Supplementary Note: Sequential swaps in a nanobody modelled against a CPCC family cysteine-rich protein

The target is a CPCC family cysteine-rich protein from Alphaproteobacteria.

Target sequence: MNLQLCPCCQLPTLEQRNRFDVCVVCFWEDDSQDDPHADEVWHGPNGDYSLARARQNFANHFHMYDAGKGIPEVEFPSAARKRLLGYVQSNSTQINGAKLAALIEDWHER

Starting nanobody, the first reference: DVQLQASGGGSVQAGGSLRLSCVASQNILSFTILGWYRQVPGSQRERVALIIFDGIDLAGSVEGRFTISRDNAKNSIYLQMNNLKPEDSAVYYCRALGRRNYWGQGTQVTVSS

Structure prediction before any mutation:
């Protein structure tokens, strides 16, 4: 299956664009927002977050939400999530879909 | 496949309370996100209350009035809605996110003034 890139984190995590699917890695919900509208707040499933703000949050701490949201795996990532994020950081231009899926599966089995 | 069954909607006067339930056909501990969204005809589905791993996210419009909880033994999540307002009227949907997104069928909440 050829997954589509999430507009927030650029990982192949969406079955289709523009279907309100949530990226399992960064949690952005794909409401069709993309460039050049990234700095707009659309007030839909992503609330008060613009895509640009979500992208900055992902660059800083690997999810779309502002720091201090109280999400345990984000603030205190498990070993499995650390392995997933380490793979993503090291291979951002050459993500293997099967490897990514396996790392996500390992993370969900905690 | 995963099925989600939402219930507990109904009609209530402003200021009233309702409790929504959503039962999953599988163990809910395997899901990254569990929660509730709502939709008024002609608008996008909006986030209401989520459990993200063990953290809780509430939309600003419902903070202090709604509480989300879960019962892992019953594979269920709940939305306790207090001090309901007419603007809370919508179809409420439960969602579970694991390897895929799963949606329940909606339950109608109608708040009259």
């Amino acid at each position: 299956m050829n997954l589509q890139l999430c507009p927030c984190c650029q990982l192949p995590t969406l079955e289709q664009r523009n279907r309100f699917d949530v990226c399992v890695v960064c949690f952005w919900e794909d409401d069709s927002q993309d460039d050049p509208h990234a700095d707009e707040v659309w007030h839909g499933p992503n609330g008060d977050y613009s895509l640009a703000r979500a992208r900055q949050n992902f660059a800083n701490h690997f999810h779309m939400y502002d720091a201090g949201k109280g999400i345990p795996e984000v603030e205190f990532p498990s070993a499995a999530r650390k392995r997933l994020l380490g793979y993503v950081q090291s291979n951002s231009t050459q993500i293997n879909g099967a490897k990514l899926a396996a790392l996500i599966e390992d993370w969900h089995e905690r | 496949d995963v099925q989600l069954q939402a219930s507990g909607g109904g009609s209530v006067q402003a200021g009233g309370s309702l409790r929504l339930s959503c039962v999953a056909s599988q163990n809910i501990l395997s899901f990254t996100i569990l929660g509730w969204y709502r939709q008024v005809p002609g608008s996008q589905r909006e986030r209401v209350a989520l459990i993200i791993f063990d953290g809780i996210d509430l939309a600003g419009s419902v903070e202090g009035r709604f509480t989300i909880s879960r019962d892992n033994a019953k594979n269920s999540i709940y939305l306790q809605m207090n001090n309901l307002k007419p603007e809370d009227s919508a179809v409420y949907y439960c969602r579970a996110l694991g390897r895929r997104n799963y949606w329940g069928q909606g339950t109608q909440v109608t708040v009259s003034s």

Every structure described here, and every gain, loss or absence of change in binding, is a computational estimate and not a measurement.

1. The first candidate carried T32S in CDR1 and F53I in CDR2. The starting nanobody had no reliably predicted placement on the target, so no contacts could be assigned to Thr32 or Phe53. Predicted binding change for T32S with F53I: decrease. The candidate had no dependable placement either, so the contacts gave no reason, and the reference stayed as it was.

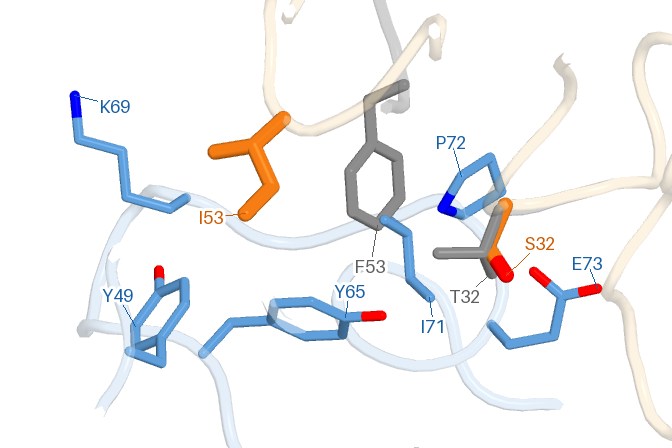
Close-up of T32S and F53I, with the old binder laid onto the new pose: old side chains gray, new ones orange, and the target's Tyr49, Tyr65, Lys69, Ile71, Pro72 and Glu73 blue. Here and below, any dashes link polar atoms that lie close in one sampled model; the description keeps to bonds found in a majority of the models.

2. The second candidate changed two neighbouring CDR2 residues, D54L and G55A, exchanging a charged side chain for a greasy one and adding a methyl group to a glycine. Neither old residue had an assignable contact. The pair was expected to weaken binding. No trustworthy placement emerged, the cause remained open, and neither swap was kept.

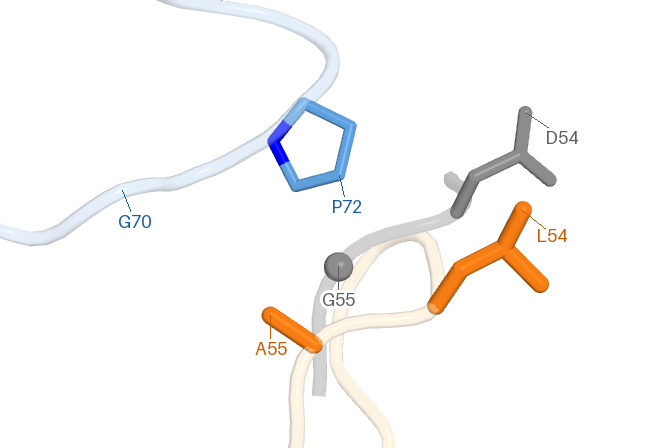
Close-up of D54L and G55A near the target's Gly70 and Pro72.

3. The third candidate made two swaps in CDR3, G98R and R100S. Again, the old residues had no contacts that could be stated. The pair yielded a binder predicted to grip the target far more firmly than the reference. A placement could now be described: Arg98 lightly touched the target's His108 and Glu109, and Ser100 lay at the edge of its Glu15. Attraction between Arg98 and the acidic Glu109 may have contributed. Both swaps were carried forward.

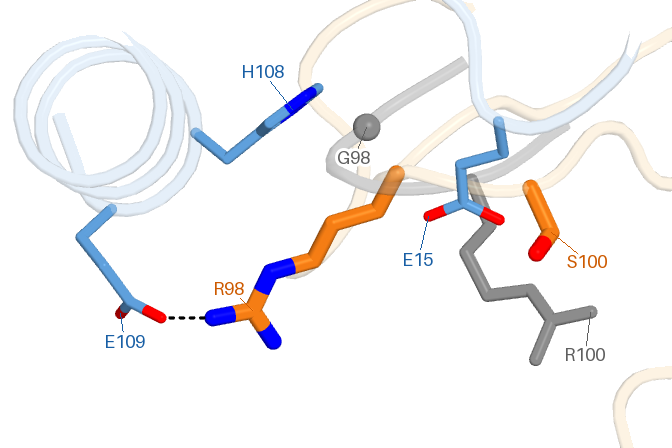
Close-up of G98R and R100S near the target's Glu15, His108 and Glu109.

4. The next candidate combined F53N in CDR2 with N101S in CDR3. Phe53 had packed against the target's Glu73, Ser78, Trp107 and Arg110, while the Asn101 side chain had hydrogen-bonded to Asp21 and to the backbone of Phe20. The variant's affinity probably sank below that of the reference. Asn53 only grazed the residues Phe53 had covered; Ser101 still bonded to Asp21, through both side chain and backbone. The smaller, polar Asn53 probably buried less surface, but the pair did not isolate its effect. The reference was unchanged.

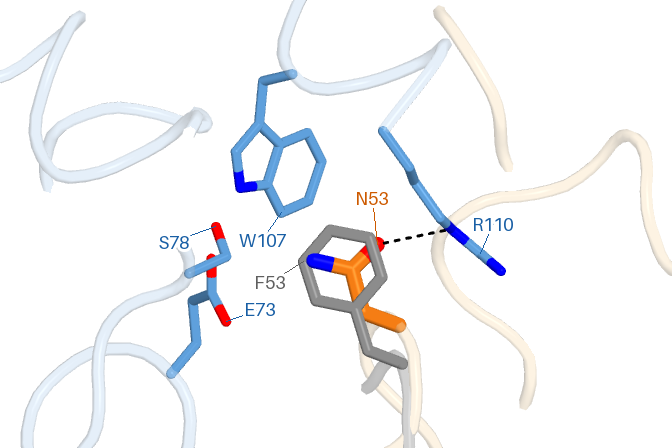
Close-up of F53N near the target's Glu73, Ser78, Trp107 and Arg110.

5. This candidate joined F31E in CDR1 to R99Y in CDR3. The backbone of Phe31 had hydrogen-bonded to the target's Arg110, and Arg99 had formed salt bridges with Glu105 and Glu109 while packing on Glu105 and His108. The variant showed strongly reduced predicted binding to the target. No reliable placement remained, so there were no new contacts to read and no way to tell which swap did more harm. Neither was kept.

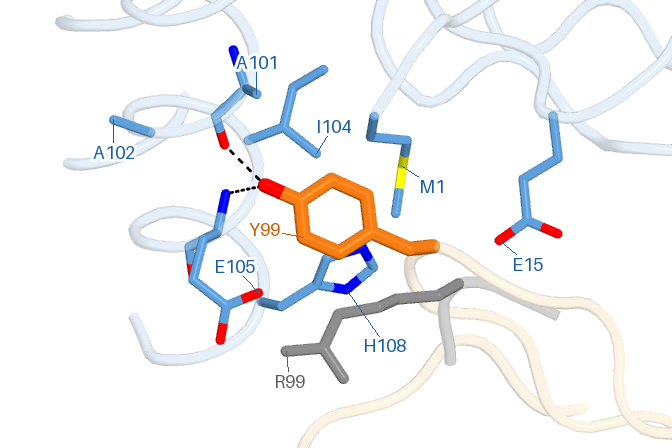
Close-up of R99Y near the target's Met1, Glu15, Ala101, Ala102, Ile104, Glu105 and His108.

6. Here L29I in CDR1 was paired with F53T in CDR2. Leu29 had made slight contact with the target's Arg110; Phe53 had packed on Glu73, Ser78, Trp107 and Arg110. Predicted binding change for L29I with F53T: a large decrease. Ile29 had no steady contact, and Thr53 kept only Trp107 and Arg110. Thr53 is smaller and lacks an aromatic ring, which may explain part of the loss. The reference stood.

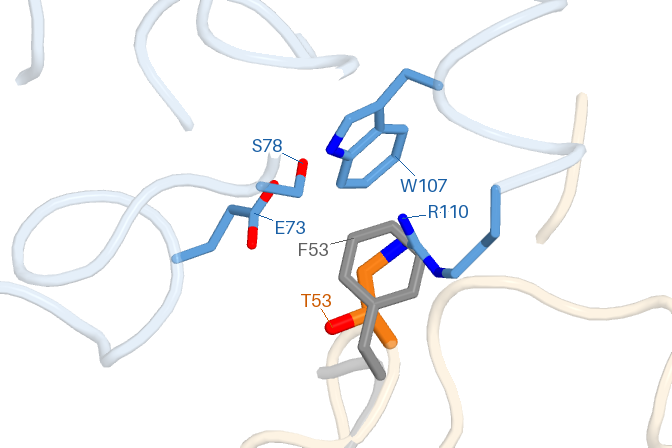
Close-up of F53T near the target's Glu73, Ser78, Trp107 and Arg110.

7. Two CDR1 swaps came together, L29P and F31L. Leu29 had brushed the target's Arg110, to which the Phe31 backbone had also hydrogen-bonded. The pair was expected to weaken binding greatly. Pro29 held no steady contact and Leu31 touched His108 only lightly. Elsewhere, the binder's Arg47 gained contacts with Pro45, but Ile33 lost its packing on Trp107. These shifts did not single out a cause, and the reference remained.

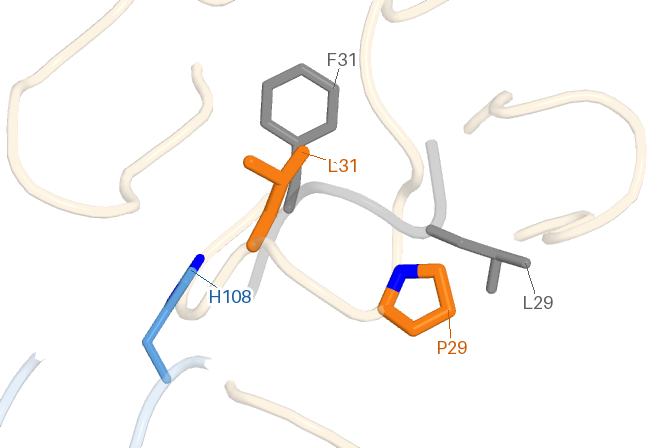
Close-up of L29P and F31L near the target's His108.

8. In CDR3, L97W was combined with N101E. Leu97 had packed on the target's Val22, and the Asn101 side chain had hydrogen-bonded to Asp21 and the Phe20 backbone. The pair yielded a binder predicted to grip the target far less firmly than the reference. Trp97 reached both Val22 and Val24, but Glu101 sat close to Asp21, where two negative charges would be expected to repel. Neither swap was adopted.

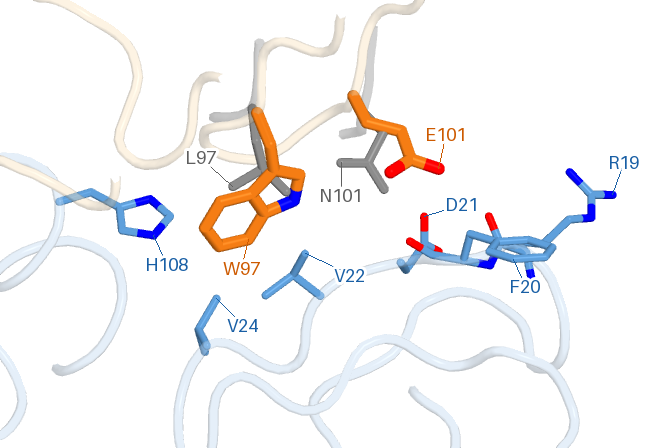
Close-up of L97W and N101E near the target's Arg19, Phe20, Asp21, Val22, Val24 and His108.

9. This candidate made two conservative CDR2 swaps, I56L and D57E. Ile56 had lightly touched the target's Pro72, and Asp57 had packed on Ile71. The variant's affinity probably sank far below that of the reference. Leu56 and Glu57 kept the same local contacts, while the binder's Ile52 lost its packing on Pro72 and Glu73. Those contacts did not explain so large a drop. The reference was retained.

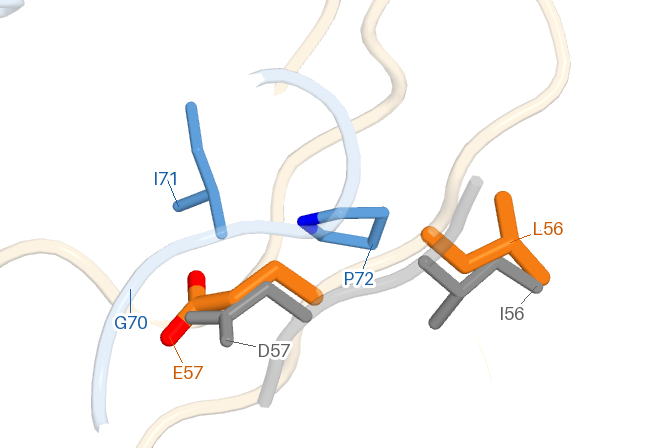
Close-up of I56L and D57E near the target's Gly70, Ile71 and Pro72.

10. F53R in CDR2 was tried with R95L at the start of CDR3. Phe53 had packed on the target's Glu73, Ser78, Trp107 and Arg110; Arg95 had formed a salt bridge with Glu29 and a side-chain hydrogen bond to the Phe20 backbone. The variant showed strongly reduced predicted binding to the target. The pose shifted. Arg53 gained hydrogen bonds to the backbone of His108 and Arg110, but Leu95 merely grazed Val22. Uncharged leucine cannot pair with Glu29, a likely part of the cost. Neither swap was kept.

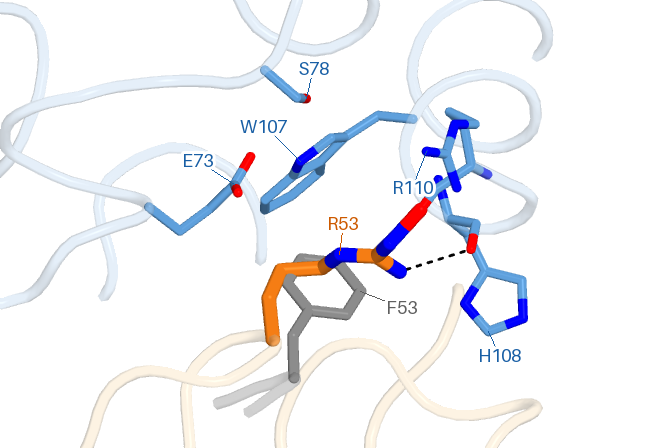
Close-up of F53R near the target's Glu73, Ser78, Trp107, His108 and Arg110.

11. Two CDR3 swaps followed, R98Y and N101W. Arg98 had lightly touched the target's His108 and Glu109, and the Asn101 side chain had hydrogen-bonded to Asp21 and the Phe20 backbone. Predicted binding change for R98Y with N101W: a large decrease. The pose moved, Tyr98 had no steady contact, and Trp101 packed on Val22 without the former hydrogen bonds. Trp101 was probably too bulky to stand in for the small polar Asn101. The reference was unchanged.

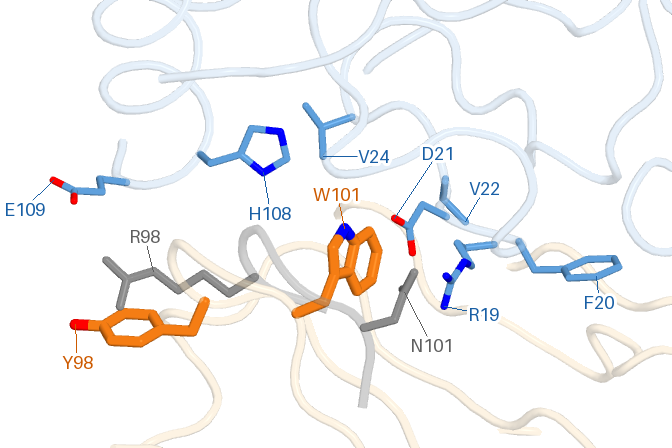
Close-up of R98Y and N101W near the target's Arg19, Phe20, Asp21, Val22, Val24, His108 and Glu109.

12. G55L in CDR2 accompanied N101Y in CDR3. Gly55 had just touched the target's Pro72, and Asn101 had made its hydrogen bonds to Asp21 and the Phe20 backbone. The pair was expected to weaken binding greatly. No dependable placement survived. Both new side chains are much larger than the old ones, so crowding is possible but could not be confirmed. Neither went forward.

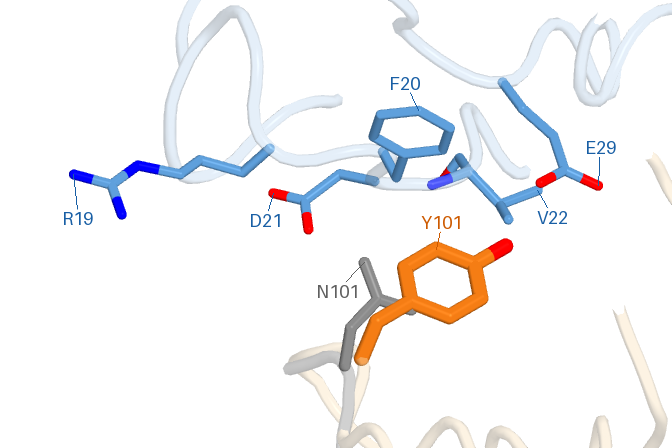
Close-up of N101Y, with the variant laid onto the earlier design's pose, near the target's Arg19, Phe20, Asp21, Val22 and Glu29.

13. T32S in CDR1 returned, now with R99W in CDR3. Thr32 had packed on the target's Trp107 and His108; Arg99 had packed on Glu105 and His108 and formed salt bridges with Glu105 and Glu109. The pair yielded a binder predicted to grip the target more firmly than the reference. Ser32 kept its packing and added a hydrogen bond to His108. Trp99 spread over Met1, Leu3, Glu15, Ile104 and His108 and hydrogen-bonded to Glu105, while Arg98 now formed a salt bridge with Glu105. The broad aromatic surface of Trp99 probably helped offset its lost charge. Both swaps joined the reference.

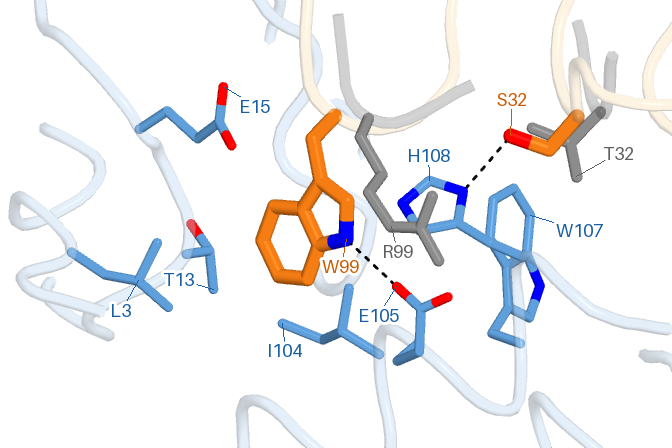
Close-up of T32S and R99W near the target's Leu3, Thr13, Glu15, Ile104, Glu105, Trp107 and His108.

14. The next pair was S32H in CDR1 and F53E in CDR2. Ser32 had packed on the target's Trp107 and His108 and hydrogen-bonded to His108; Phe53 had packed on Glu73, Trp107 and Arg110. The variant's affinity probably sank far below that of the reference. Its placement was no longer reliable. A negative charge at position 53 near Glu73 may have been unfavorable, though His32 could equally have contributed. The reference stayed.

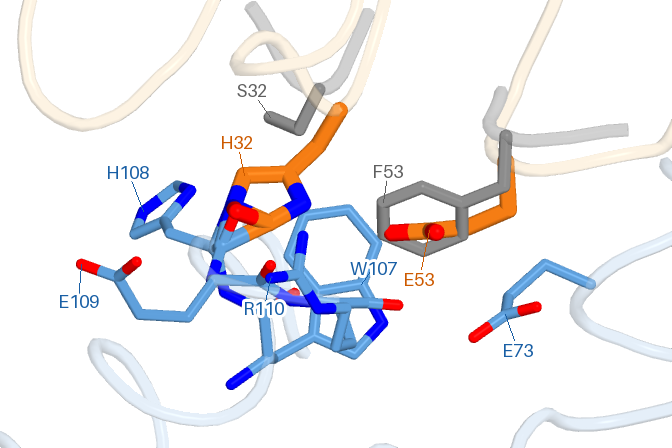
Close-up of S32H and F53E near the target's Glu73, Trp107, His108, Glu109 and Arg110.

15. S32H was tested again, this time with W99H in CDR3. Ser32 had its contacts with the target's Trp107 and His108, and Trp99 covered Met1, Leu3, Glu15, Ile104 and His108 while hydrogen-bonding to Glu105. The variant showed strongly reduced predicted binding to the target. No confident placement was left. Histidine's smaller ring probably could not replace the surface of Trp99, but the swaps were not separated. Neither was kept.

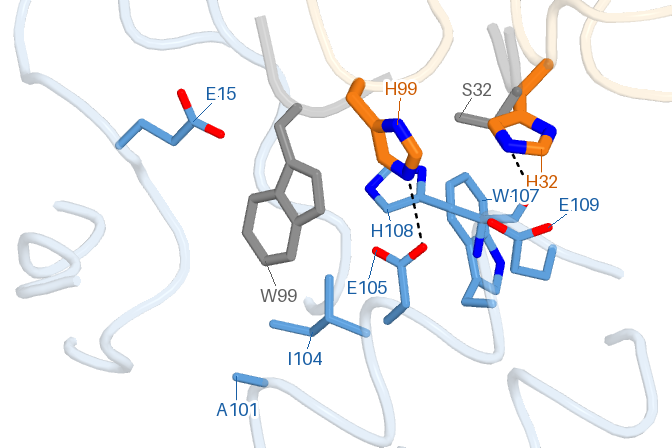
Close-up of S32H and W99H near the target's Glu15, Ala101, Ile104, Glu105, Trp107, His108 and Glu109.

16. L97Q and N101S were introduced together in CDR3. Leu97 had packed on the target's Val22; the Asn101 side chain had hydrogen-bonded to Asp21 and to the backbone of Arg19 and Phe20. Predicted binding change for L97Q with N101S: increase. Gln97 packed on Asp21 and Val22 and its side chain hydrogen-bonded to the Val22 backbone. Ser101 bonded to Asp21 through both side chain and backbone. The polar Gln97 probably helped by adding a hydrogen bond without losing the Val22 contact. Both swaps were carried forward.

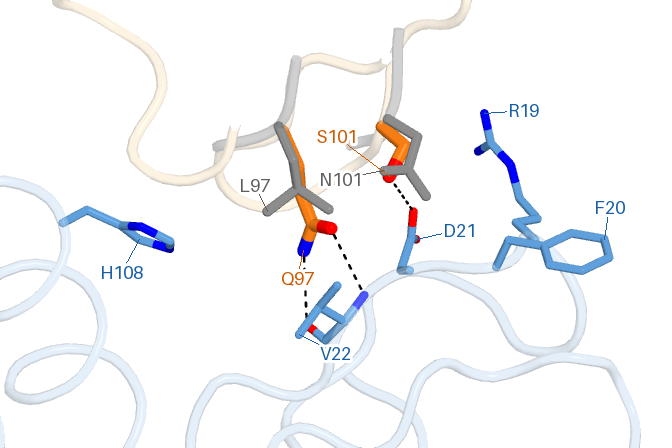
Close-up of L97Q and N101S near the target's Arg19, Phe20, Asp21, Val22 and His108.

17. L50M in CDR2 was paired with S101N, which restored the earlier CDR3 residue. Leu50 had barely reached the target's Ile71, and Ser101 had bonded to Asp21 through side chain and backbone. The pair was expected to leave binding about as it was. Met50 lightly touched Val22 and Glu29, and Asn101 hydrogen-bonded to Asp21 and the Arg19 backbone. Both residues at position 101 are small and polar, which may explain the near-equivalence. The reference was kept.

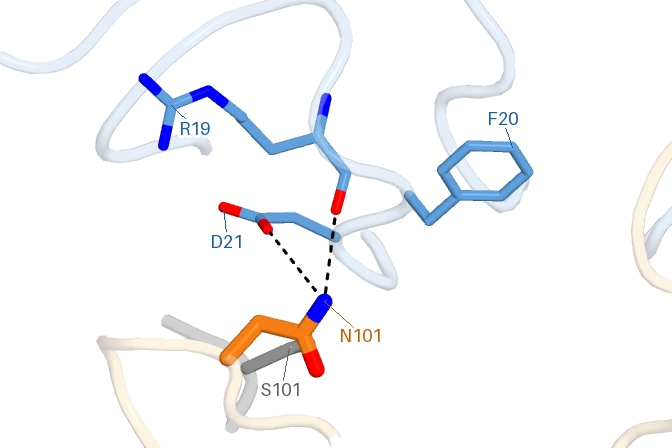
Close-up of S101N near the target's Arg19, Phe20 and Asp21.

18. This candidate carried two CDR3 swaps, R95Y and W99R. Arg95 had formed a salt bridge with the target's Glu29 and a hydrogen bond to the Phe20 backbone; Trp99 had packed on Met1, Leu3, Glu15, Ala101, Ile104 and His108 and hydrogen-bonded to Glu105. The pair yielded a binder predicted to grip the target far less firmly than the reference. Tyr95 kept only the Phe20 bond. Arg99 formed a salt bridge with Glu105 but packed on Met1 and Glu15 alone. Lost charge pairing at 95 and lost aromatic surface at 99 are both plausible causes. Neither swap was adopted.

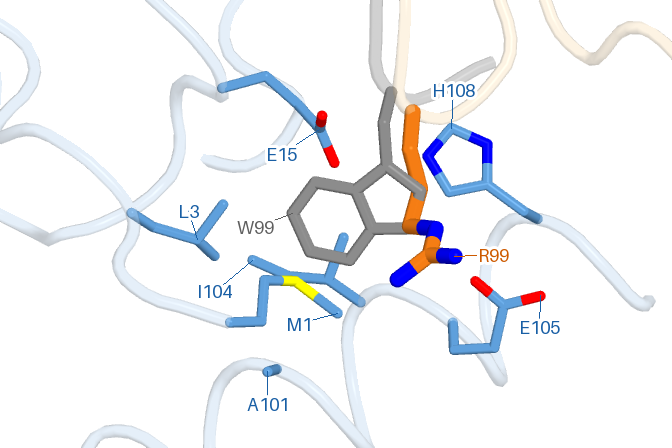
Close-up of W99R near the target's Met1, Leu3, Glu15, Ala101, Ile104, Glu105 and His108.

19. The last candidate combined D57N in CDR2 with Q97E in CDR3. Asp57 had packed on the target's Ile71; Gln97 had packed on Asp21 and Val22 and hydrogen-bonded to the Val22 backbone. The variant's affinity probably stayed about level with that of the reference. Asn57 and Glu97 kept those contacts, although Glu97 placed a negative charge near Asp21. The retained contacts may have balanced that cost. The reference did not change.

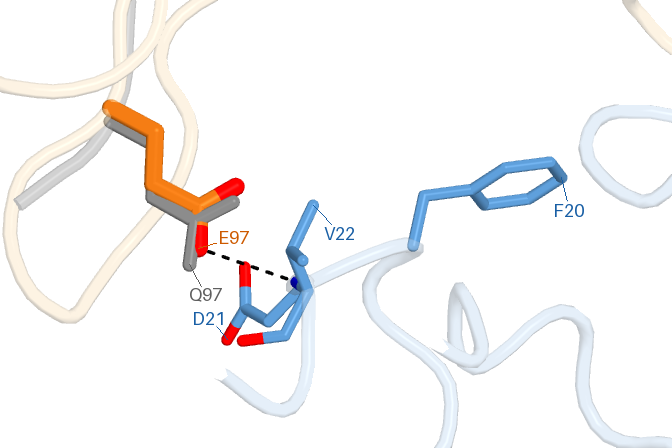
Close-up of Q97E near the target's Phe20, Asp21 and Val22.

The best design overall was therefore the reference set by candidate 16, carrying G98R, R100S, T32S, R99W, L97Q and N101S. It was predicted to bind far better than the starting nanobody.

Final nanobody: DVQLQASGGGSVQAGGSLRLSCVASQNILSFSILGWYRQVPGSQRERVALIIFDGIDLAGSVEGRFTISRDNAKNSIYLQMNNLKPEDSAVYYCRAQRWSSYWGQGTQVTVSS

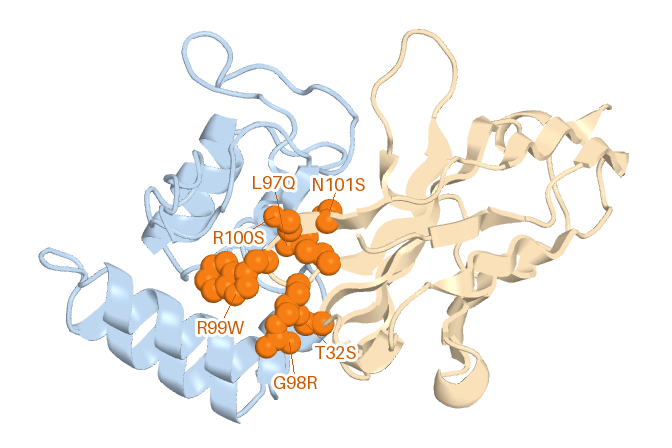
The whole final complex, with the target pale blue, the binder pale orange, and the side chains that differ from the start shown as orange spheres.

The predictions favor a binder that centers CDR3 on the target's acidic and aromatic surface. Position 95 needs arginine to pair with Glu29; leucine and tyrosine both accompanied large losses. Arginine also suits position 98, facing Glu105 and Glu109. Position 99 favors tryptophan, whose wide ring system covers Leu3, Ile104 and His108, over arginine, tyrosine or histidine. Position 101 wants a small polar residue, serine or asparagine, beside Asp21; glutamate and bulky aromatics are best avoided. Position 97 accepts glutamine or glutamate beside Val22. In CDR2, phenylalanine at 53 should be kept against Trp107 and Arg110, since no replacement tried there was in a favored pair. In CDR1, serine at 32 suits Trp107 and His108, whereas histidine appeared only in failing pairs. Because every candidate carried two swaps, these single-position preferences remain inferences.